Side-chain swaps in an antibody Fv against a DUF3263 domain-containing protein

The site on this DUF3263 domain-containing protein poses a problem of mixed chemistry. Its largely helical surface sets acidic and basic side chains close together, with aromatic and aliphatic residues among them. A binder must repay the cost of stripping water from the charged groups, yet a charge that complements one residue may repel its neighbour.

Target sequence: MTDDDRRLLDFAGRRFSSPGAHAAAVREEFGLSVTRYWQRVANLCRDPEALAYAPVVVNRLRRIAGRA

Starting antibody Fv: VH: QVQLVQSGAEVKKPGSSVKVSCKASGYTFTFLYLSWVRQAPGQGLEWMGRINTYKGETNYAQKFQGRVTITADKSTSTAYMELSSLRSEDTAVYYCARDIRLISGSLFLRYWGQGTTVTVSS VL: QSVLTQPPSASGTPGQRVTISCSGSSSNIRSRHFNWYQQLPGTAPKLLIYDNNNRRRGVPDRFSGSKSGTSASLAISGLQSEDEADYYCAAHDNNLDGWVFGGGIKLTVL

Folding the sequences together gives this model.
Amino acid sequence: MTDDDRRLLDFAGRRFSSPGAHAAAVREEFGLSVTRYWQRVANLCRDPEALAYAPVVVNRLRRIAGRA
Amino acid sequence: QVQLVQSGAEVKKPGSSVKVSCKASGYTFTFLYLSWVRQAPGQGLEWMGRINTYKGETNYAQKFQGRVTITADKSTSTAYMELSSLRSEDTAVYYCARDIRLISGSLFLRYWGQGTTVTVSS
Amino acid sequence: QSVLTQPPSASGTPGQRVTISCSGSSSNIRSRHFNWYQQLPGTAPKLLIYDNNNRRRGVPDRFSGSKSGTSASLAISGLQSEDEADYYCAAHDNNLDGWVFGGGIKLTVL
Repeated sequence: MTDDDRRLLDFAGRRFSSPGAHAAAVREEFGLSVTRYWQRVANLCRDPEALAYAPVVVNRLRRIAGRA
Repeated sequence: QVQLVQSGAEVKKPGSSVKVSCKASGYTFTFLYLSWVRQAPGQGLEWMGRINTYKGETNYAQKFQGRVTITADKSTSTAYMELSSLRSEDTAVYYCARDIRLISGSLFLRYWGQGTTVTVSS
Repeated sequence: QSVLTQPPSASGTPGQRVTISCSGSSSNIRSRHFNWYQQLPGTAPKLLIYDNNNRRRGVPDRFSGSKSGTSASLAISGLQSEDEADYYCAAHDNNLDGWVFGGGIKLTVL
């Protein structure tokens, strides 16, 4: 698991006051659009190392993805 | 808001060591790289090295290998730069700077400390 | 030794366009990420341009950056007295995994 993967998972556990504040923080921290950010986070949530690192965040995101 | 606050000015004798601190606030310290850059009077900027504040891994400029040690204390969100065997040419302002790596690939030093003047004289 | 070369000084008058250059060798220019920093007297450097041509938020659009081969340029149009400062180019050297700064250029506004 890379430093980028760790940073993404730690960020995914943060709370934001609005969708606009979230999008601005994603751009500032990673240089990503919100769409590309969620693509990377969704990809990480399939990784057993990501589950071991951030079980609460990953399990929450897996449940959201499983409903699709 | 991101802040990097450095320790105060120091006057040192040749042959001694100096340790400069850089306290970070306004973000999670362990999520970013931190670099040290110096500037001798009337001279340009010179990169000294970088630390991964999560892993503790360091990378030093060849000029400073063997004399510089960069460390980080996660519990206080503080980075340190120690330069040993000081000479008069080490007289400079020393800056810490947030070494930003965007996942998109861009790299830059976005936020800088206020600088710490180190004077090496007999 | 700096592997990025800048002229030591440049000058212009208010309203003019000034271009500040930065040249590197092919061995040290393997990075695709040229940055520009402005340093006003007695202050820490300030990021102006990152990744060759991206302005930092809040930097006026009269500042622009470009890259051609192993050279980078910072252009300042509509020159103002507050633009008088030292300007540094910087690049990340992939072989050293570290930063290299140009020697800096003192811009004087006459």

Residues are numbered sequentially along each chain, without an antibody numbering scheme. Nothing here is measured at the bench: structures and effects on binding are all computed.

In the starting model, heavy-chain T30, F31, N52, Y54 and K55, from CDR-H1 and CDR-H2, meet the target helix bearing D3, R6 and D10. In CDR-H3, heavy-chain R101 makes a backbone hydrogen bond to target R7, while heavy-chain L102, I103 and S104 gather around target F30 and the adjoining loop. Heavy-chain R110 and Y111 engage target E28. Each mutant is made from the running best and compared with it.

1. With light-chain R56->A, predicted affinity is higher, and this mutant becomes the running best. Neither side chain at this CDR-L2 position holds a lasting contact with the target. The gains appear in CDR-H1, where heavy-chain F31 adds a backbone hydrogen bond to target R6 and rests against target F30, and heavy-chain L32 settles against target R7. The effect seems indirect, and the contacts do not show how it travels between the chains.

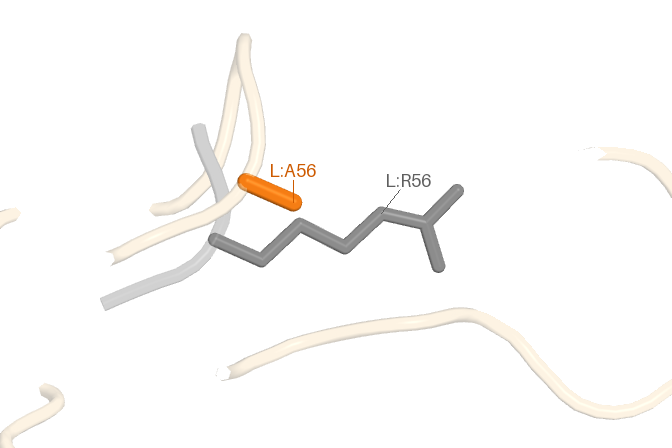
Light-chain R56->A, with the old side chain gray and the new one orange; target residues, blue in close-ups, are here too distant to be drawn. Only one of the repeated predictions is pictured each time, with dashes for its possible hydrogen bonds; the discussion ignores those that don't recur across predictions.

2. Heavy-chain F108->Y makes predicted affinity far lower. The phenylalanine, in CDR-H3, has no persistent target contact, and the mutant cannot be placed on the target with confidence. The added hydroxyl may disturb packing that supports the loop, but no contact establishes this.

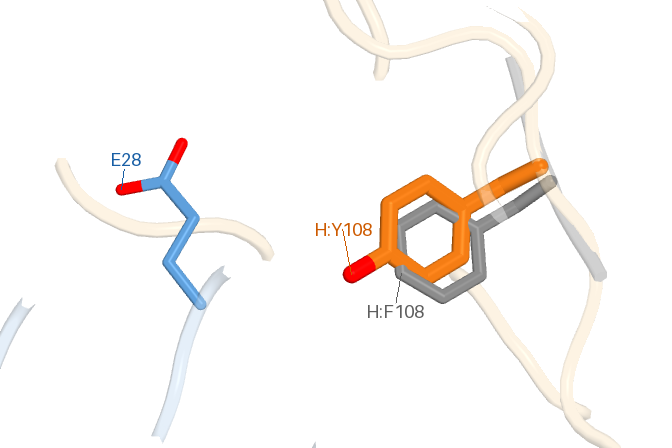
Heavy-chain F108->Y, shown with target E28.

3. Heavy-chain L102->W leaves predicted affinity about the same, and leucine stays. Both side chains lie against target F30 and G31. Tryptophan also forms a hydrogen bond to the backbone of target E28, and heavy-chain F31 gains contact with target E29. This part of CDR-H3 apparently has room for a large ring, although the extra contacts bring no net benefit.

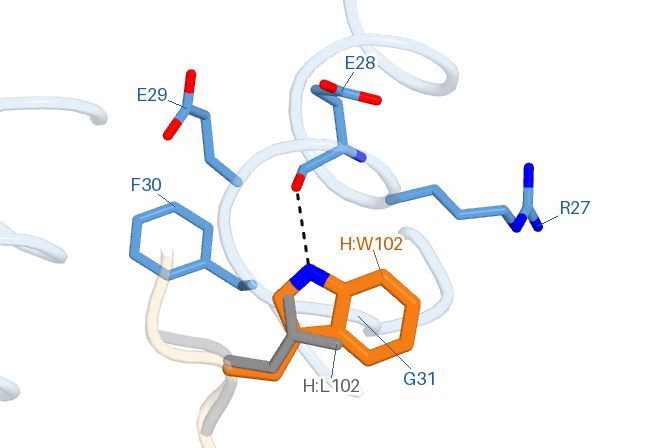
Heavy-chain L102->W beside target R27, E28, E29, F30 and G31.

4. After light-chain R57->Y, the modelled interface deteriorates sharply. The CDR-L2 arginine only grazes target E28, and tyrosine finds no regular partner. So slight a contact hardly explains the loss. One possibility is that the positive charge matters near the acidic E28, since electrostatic attraction extends beyond direct contact.

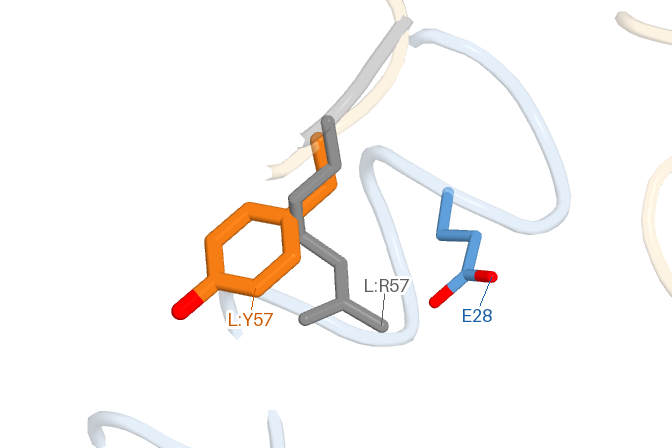
Light-chain R57->Y, shown with target E28.

5. Heavy-chain Y54->E gives lower predicted affinity. The CDR-H2 tyrosine lies against target R6, and glutamate, although opposite in charge to arginine, fails to keep any contact. The binder shifts, bringing heavy-chain K55 near the like charge of R6. Heavy-chain T30 and F31 lose their backbone hydrogen bonds to R6, and F31 leaves target F30. A broad aromatic face probably suits this arginine better than a carboxylate does.

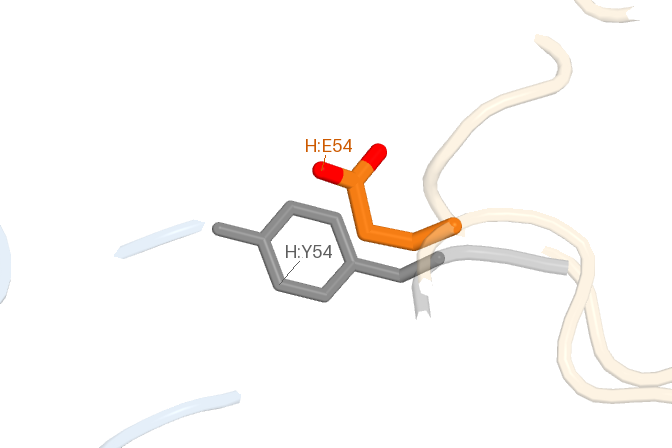
Heavy-chain Y54->E, with the old binder overlaid on the new pose and no target residue near enough to be drawn.

6. With heavy-chain D99->E, the modelled interface improves, and the swap joins light-chain R56->A in the running best. Neither acid makes a stable target contact from this CDR-H3 position, but heavy-chain F31 now also nestles against target F11 and E29. The extra methylene preserves the charge and may adjust how the neighbouring loops sit together, though the contacts leave the mechanism open.

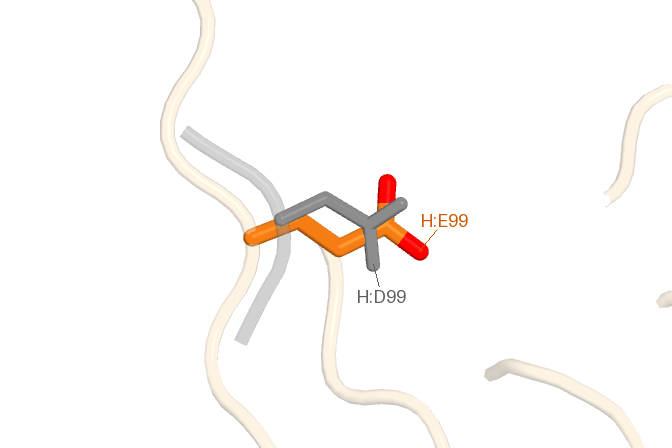
Heavy-chain D99->E, with no target residue close enough to appear.

7. For heavy-chain R101->K, predicted affinity is essentially unchanged, so arginine is retained. Lysine preserves both the salt bridge with target D4 and the backbone hydrogen bond to target R7, while avoiding arginine's close approach to the positive charge of R7. Heavy-chain L32 and Y54 gain contacts with target D3 and Y53, respectively. Either basic residue seems able to serve here.

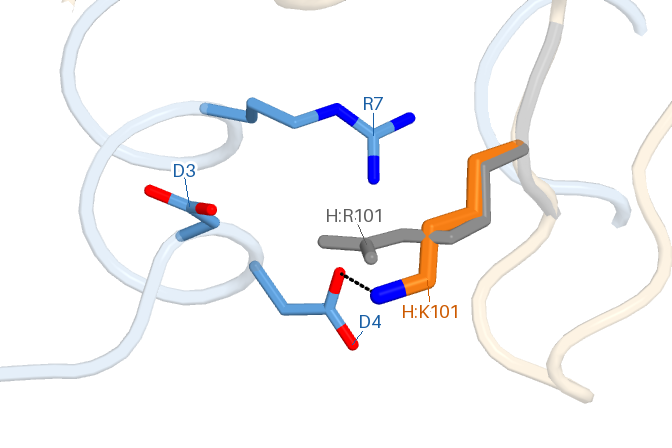
Heavy-chain R101->K among target D3, D4 and R7.

8. Heavy-chain T30->S lowers predicted affinity. The CDR-H1 threonine makes a backbone hydrogen bond to target R6, whereas serine merely brushes target D10. Next door, heavy-chain F31 loses its own bond to R6 and its packing against target F11 and E29, although heavy-chain I100 gains contact with E29. Since serine keeps the hydroxyl, threonine's branching methyl group may be what helps hold this backbone in position.

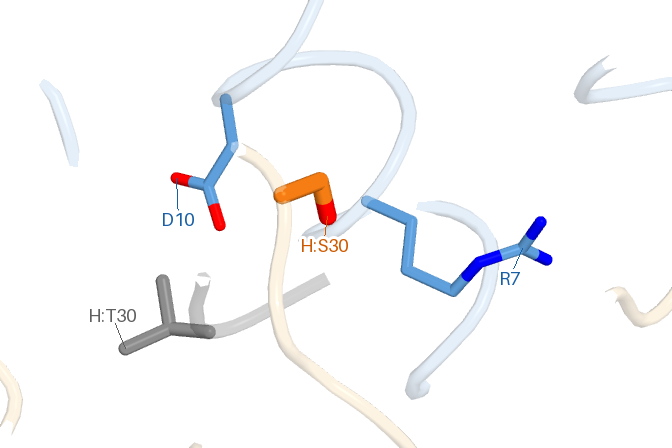
Heavy-chain T30->S near target R7 and D10, with the old binder overlaid on the new pose.

9. On making heavy-chain L32->D, the modelled interface deteriorates severely. In CDR-H1, leucine's packing against target R7 gives way to a salt bridge with the same residue, but the new carboxylate also lies near target E29. The binder moves, breaking the backbone hydrogen bond from heavy-chain F31 to target R6 and the salt bridge from heavy-chain K55 to target D3. Repulsion and lost nonpolar packing plausibly outweigh the new ion pair.

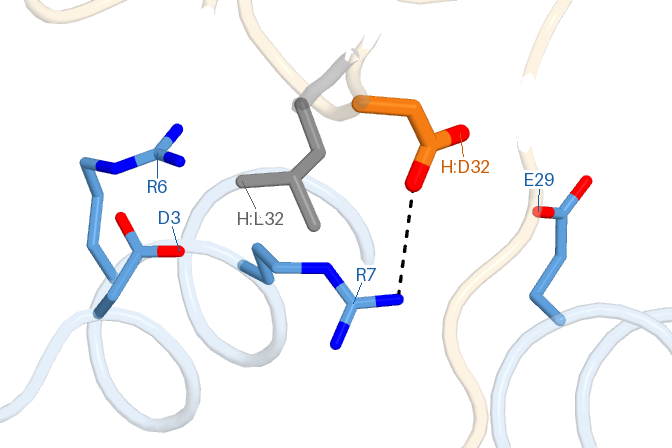
Heavy-chain L32->D, shown with target D3, R6, R7 and E29.

10. Heavy-chain L32->Y yields much lower predicted affinity. Where leucine rests against target R7, the tyrosine mutant has no reliable bound arrangement, so its contacts cannot be read. The ring may be too large for the space. Taken with the aspartate result, this suggests that both shape and polarity matter here.

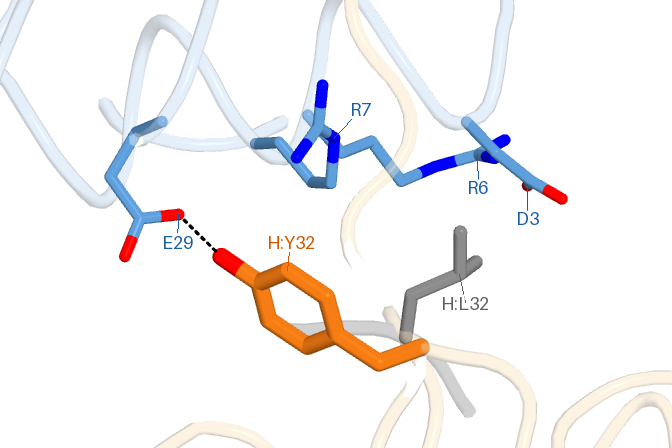
Heavy-chain L32->Y, shown with target D3, R6, R7 and E29.

11. With heavy-chain I103->E, predicted affinity is far lower. This CDR-H3 isoleucine fits against target D4, F30 and L32, and its backbone hydrogen-bonds to that of F30. Glutamate instead pairs with target R40 while approaching the negative charge of D4. In the shifted pose, heavy-chain F31 loses its bond to target R6 and its packing with target R7 and F11. New contacts from heavy-chain Y27, N52 and I100 to target R14, D3 and E29, respectively, do not compensate. The patch appears to need a nonpolar occupant despite its charged neighbours.

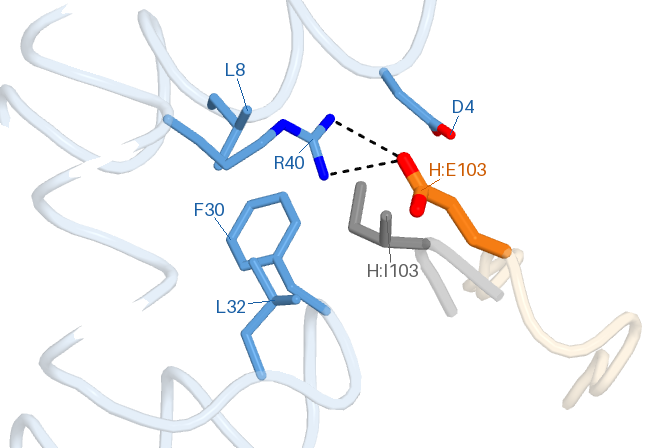
Heavy-chain I103->E among target D4, L8, F30, L32 and R40.

12. Heavy-chain I100->N has little effect on predicted affinity and is not carried forward. Both CDR-H3 side chains only skim target E28 and E29. Heavy-chain R110 gains packing against E28, while heavy-chain F31 loses its backbone hydrogen bond to target R6. Such a peripheral role may explain why a polar residue can replace a hydrophobic one.

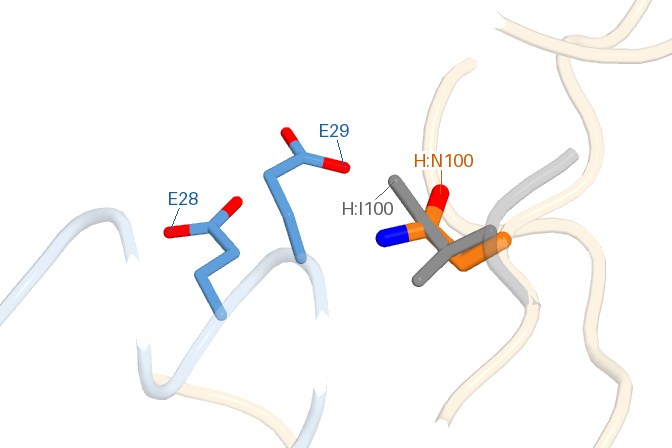
Heavy-chain I100->N beside target E28 and E29.

13. After heavy-chain R110->K, predicted affinity holds roughly level, and the running best keeps arginine. Lysine maintains the salt bridge from CDR-H3 to target E28 and also lies against that residue. Light-chain R57, which in the running best now forms its own salt bridge with E28, loses that pairing. Positive charge may be the main requirement at heavy-chain position 110, although no neutral residue is tested.

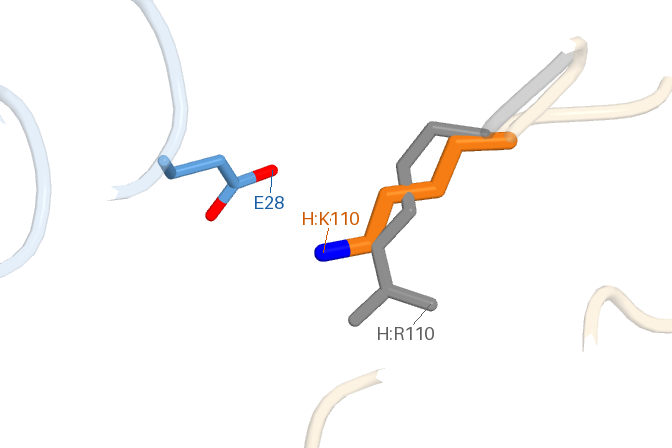
Heavy-chain R110->K beside target E28.

14. Heavy-chain R101->Y causes the modelled interface to deteriorate greatly. Arginine supplies a salt bridge to target D4 and a backbone hydrogen bond to target R7, whereas no dependable pose emerges with tyrosine. Because lysine is tolerated, loss of the positive charge is a likely cause, though the rigid ring could also fit poorly.

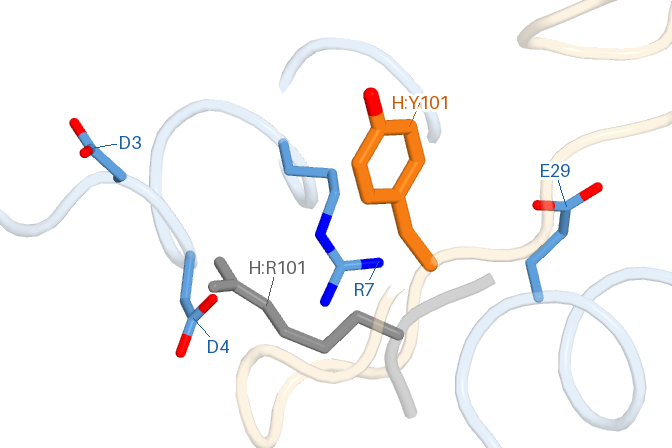
Heavy-chain R101->Y, shown with target D3, D4, R7 and E29.

15. For heavy-chain L32->V, predicted affinity is lower. Valine is nonpolar but shorter, and it fails to maintain leucine's contact with target R7. Heavy-chain F31 loses its bond to target R6 and its packing against target F11 and E29, while heavy-chain Y54 gains contact with target Y53. The loss is milder than with aspartate or tyrosine, suggesting that aliphatic character suits the position and that leucine also supplies the necessary reach.

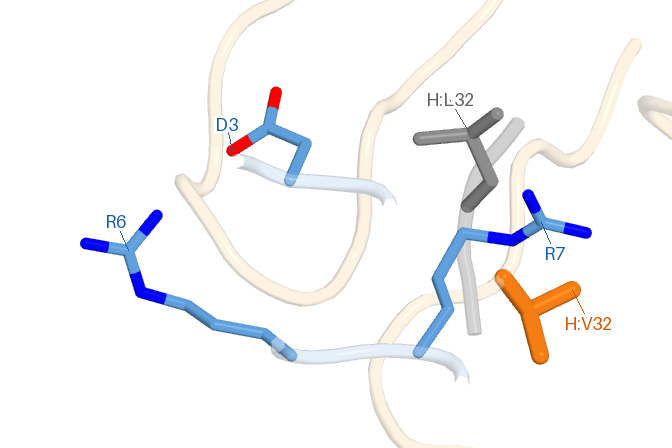
Heavy-chain L32->V, shown with target D3, R6 and R7.

The best design overall is mutant 6, carrying light-chain R56->A + heavy-chain D99->E. Its predicted affinity is far higher than that of the starting Fv, and its interface is modelled with moderate confidence.

Final sequence: VH: QVQLVQSGAEVKKPGSSVKVSCKASGYTFTFLYLSWVRQAPGQGLEWMGRINTYKGETNYAQKFQGRVTITADKSTSTAYMELSSLRSEDTAVYYCAREIRLISGSLFLRYWGQGTTVTVSS VL: QSVLTQPPSASGTPGQRVTISCSGSSSNIRSRHFNWYQQLPGTAPKLLIYDNNNRARGVPDRFSGSKSGTSASLAISGLQSEDEADYYCAAHDNNLDGWVFGGGIKLTVL

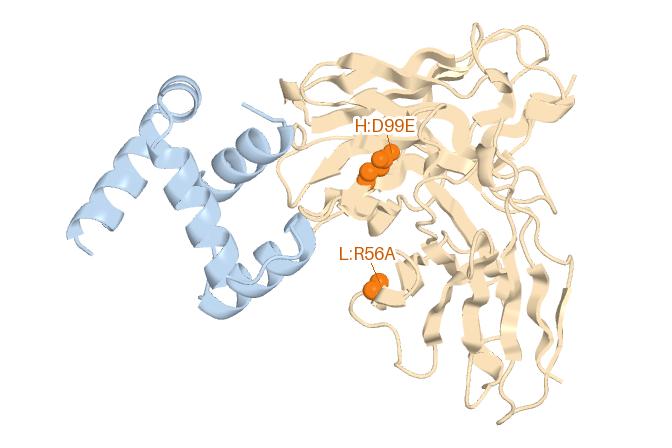
The whole final complex, with the target pale blue, the binder pale orange and the side chains that differ from the start as orange spheres.

Against this target, the predictions favor close packing along the helix bearing R6 and R7. Heavy-chain F31 is central, touching target R7, F11, E29 and F30, and both retained swaps extend its contacts without themselves holding the target. Around it, the preferred heavy-chain residues are threonine at 30, leucine at 32 and the aromatic tyrosine at 54. At the patch around target F30, the models favor nonpolar isoleucine at heavy-chain 103 and accept leucine or tryptophan at 102.

The target's acids are met by basic side chains: arginine or lysine at heavy-chain 101 for D4 and at 110 for E28, with light-chain R57 also facing E28. Heavy-chain K55, R98 and Y111 engage target D3, E29 and E28, respectively, but like F31 they are never varied. The predictions disfavor acids at heavy-chain 32, 54 and 103, even where a salt bridge forms, as well as smaller side chains at heavy-chain 30 and 32, and tyrosine at heavy-chain 32, 101 and 108 or light-chain 57.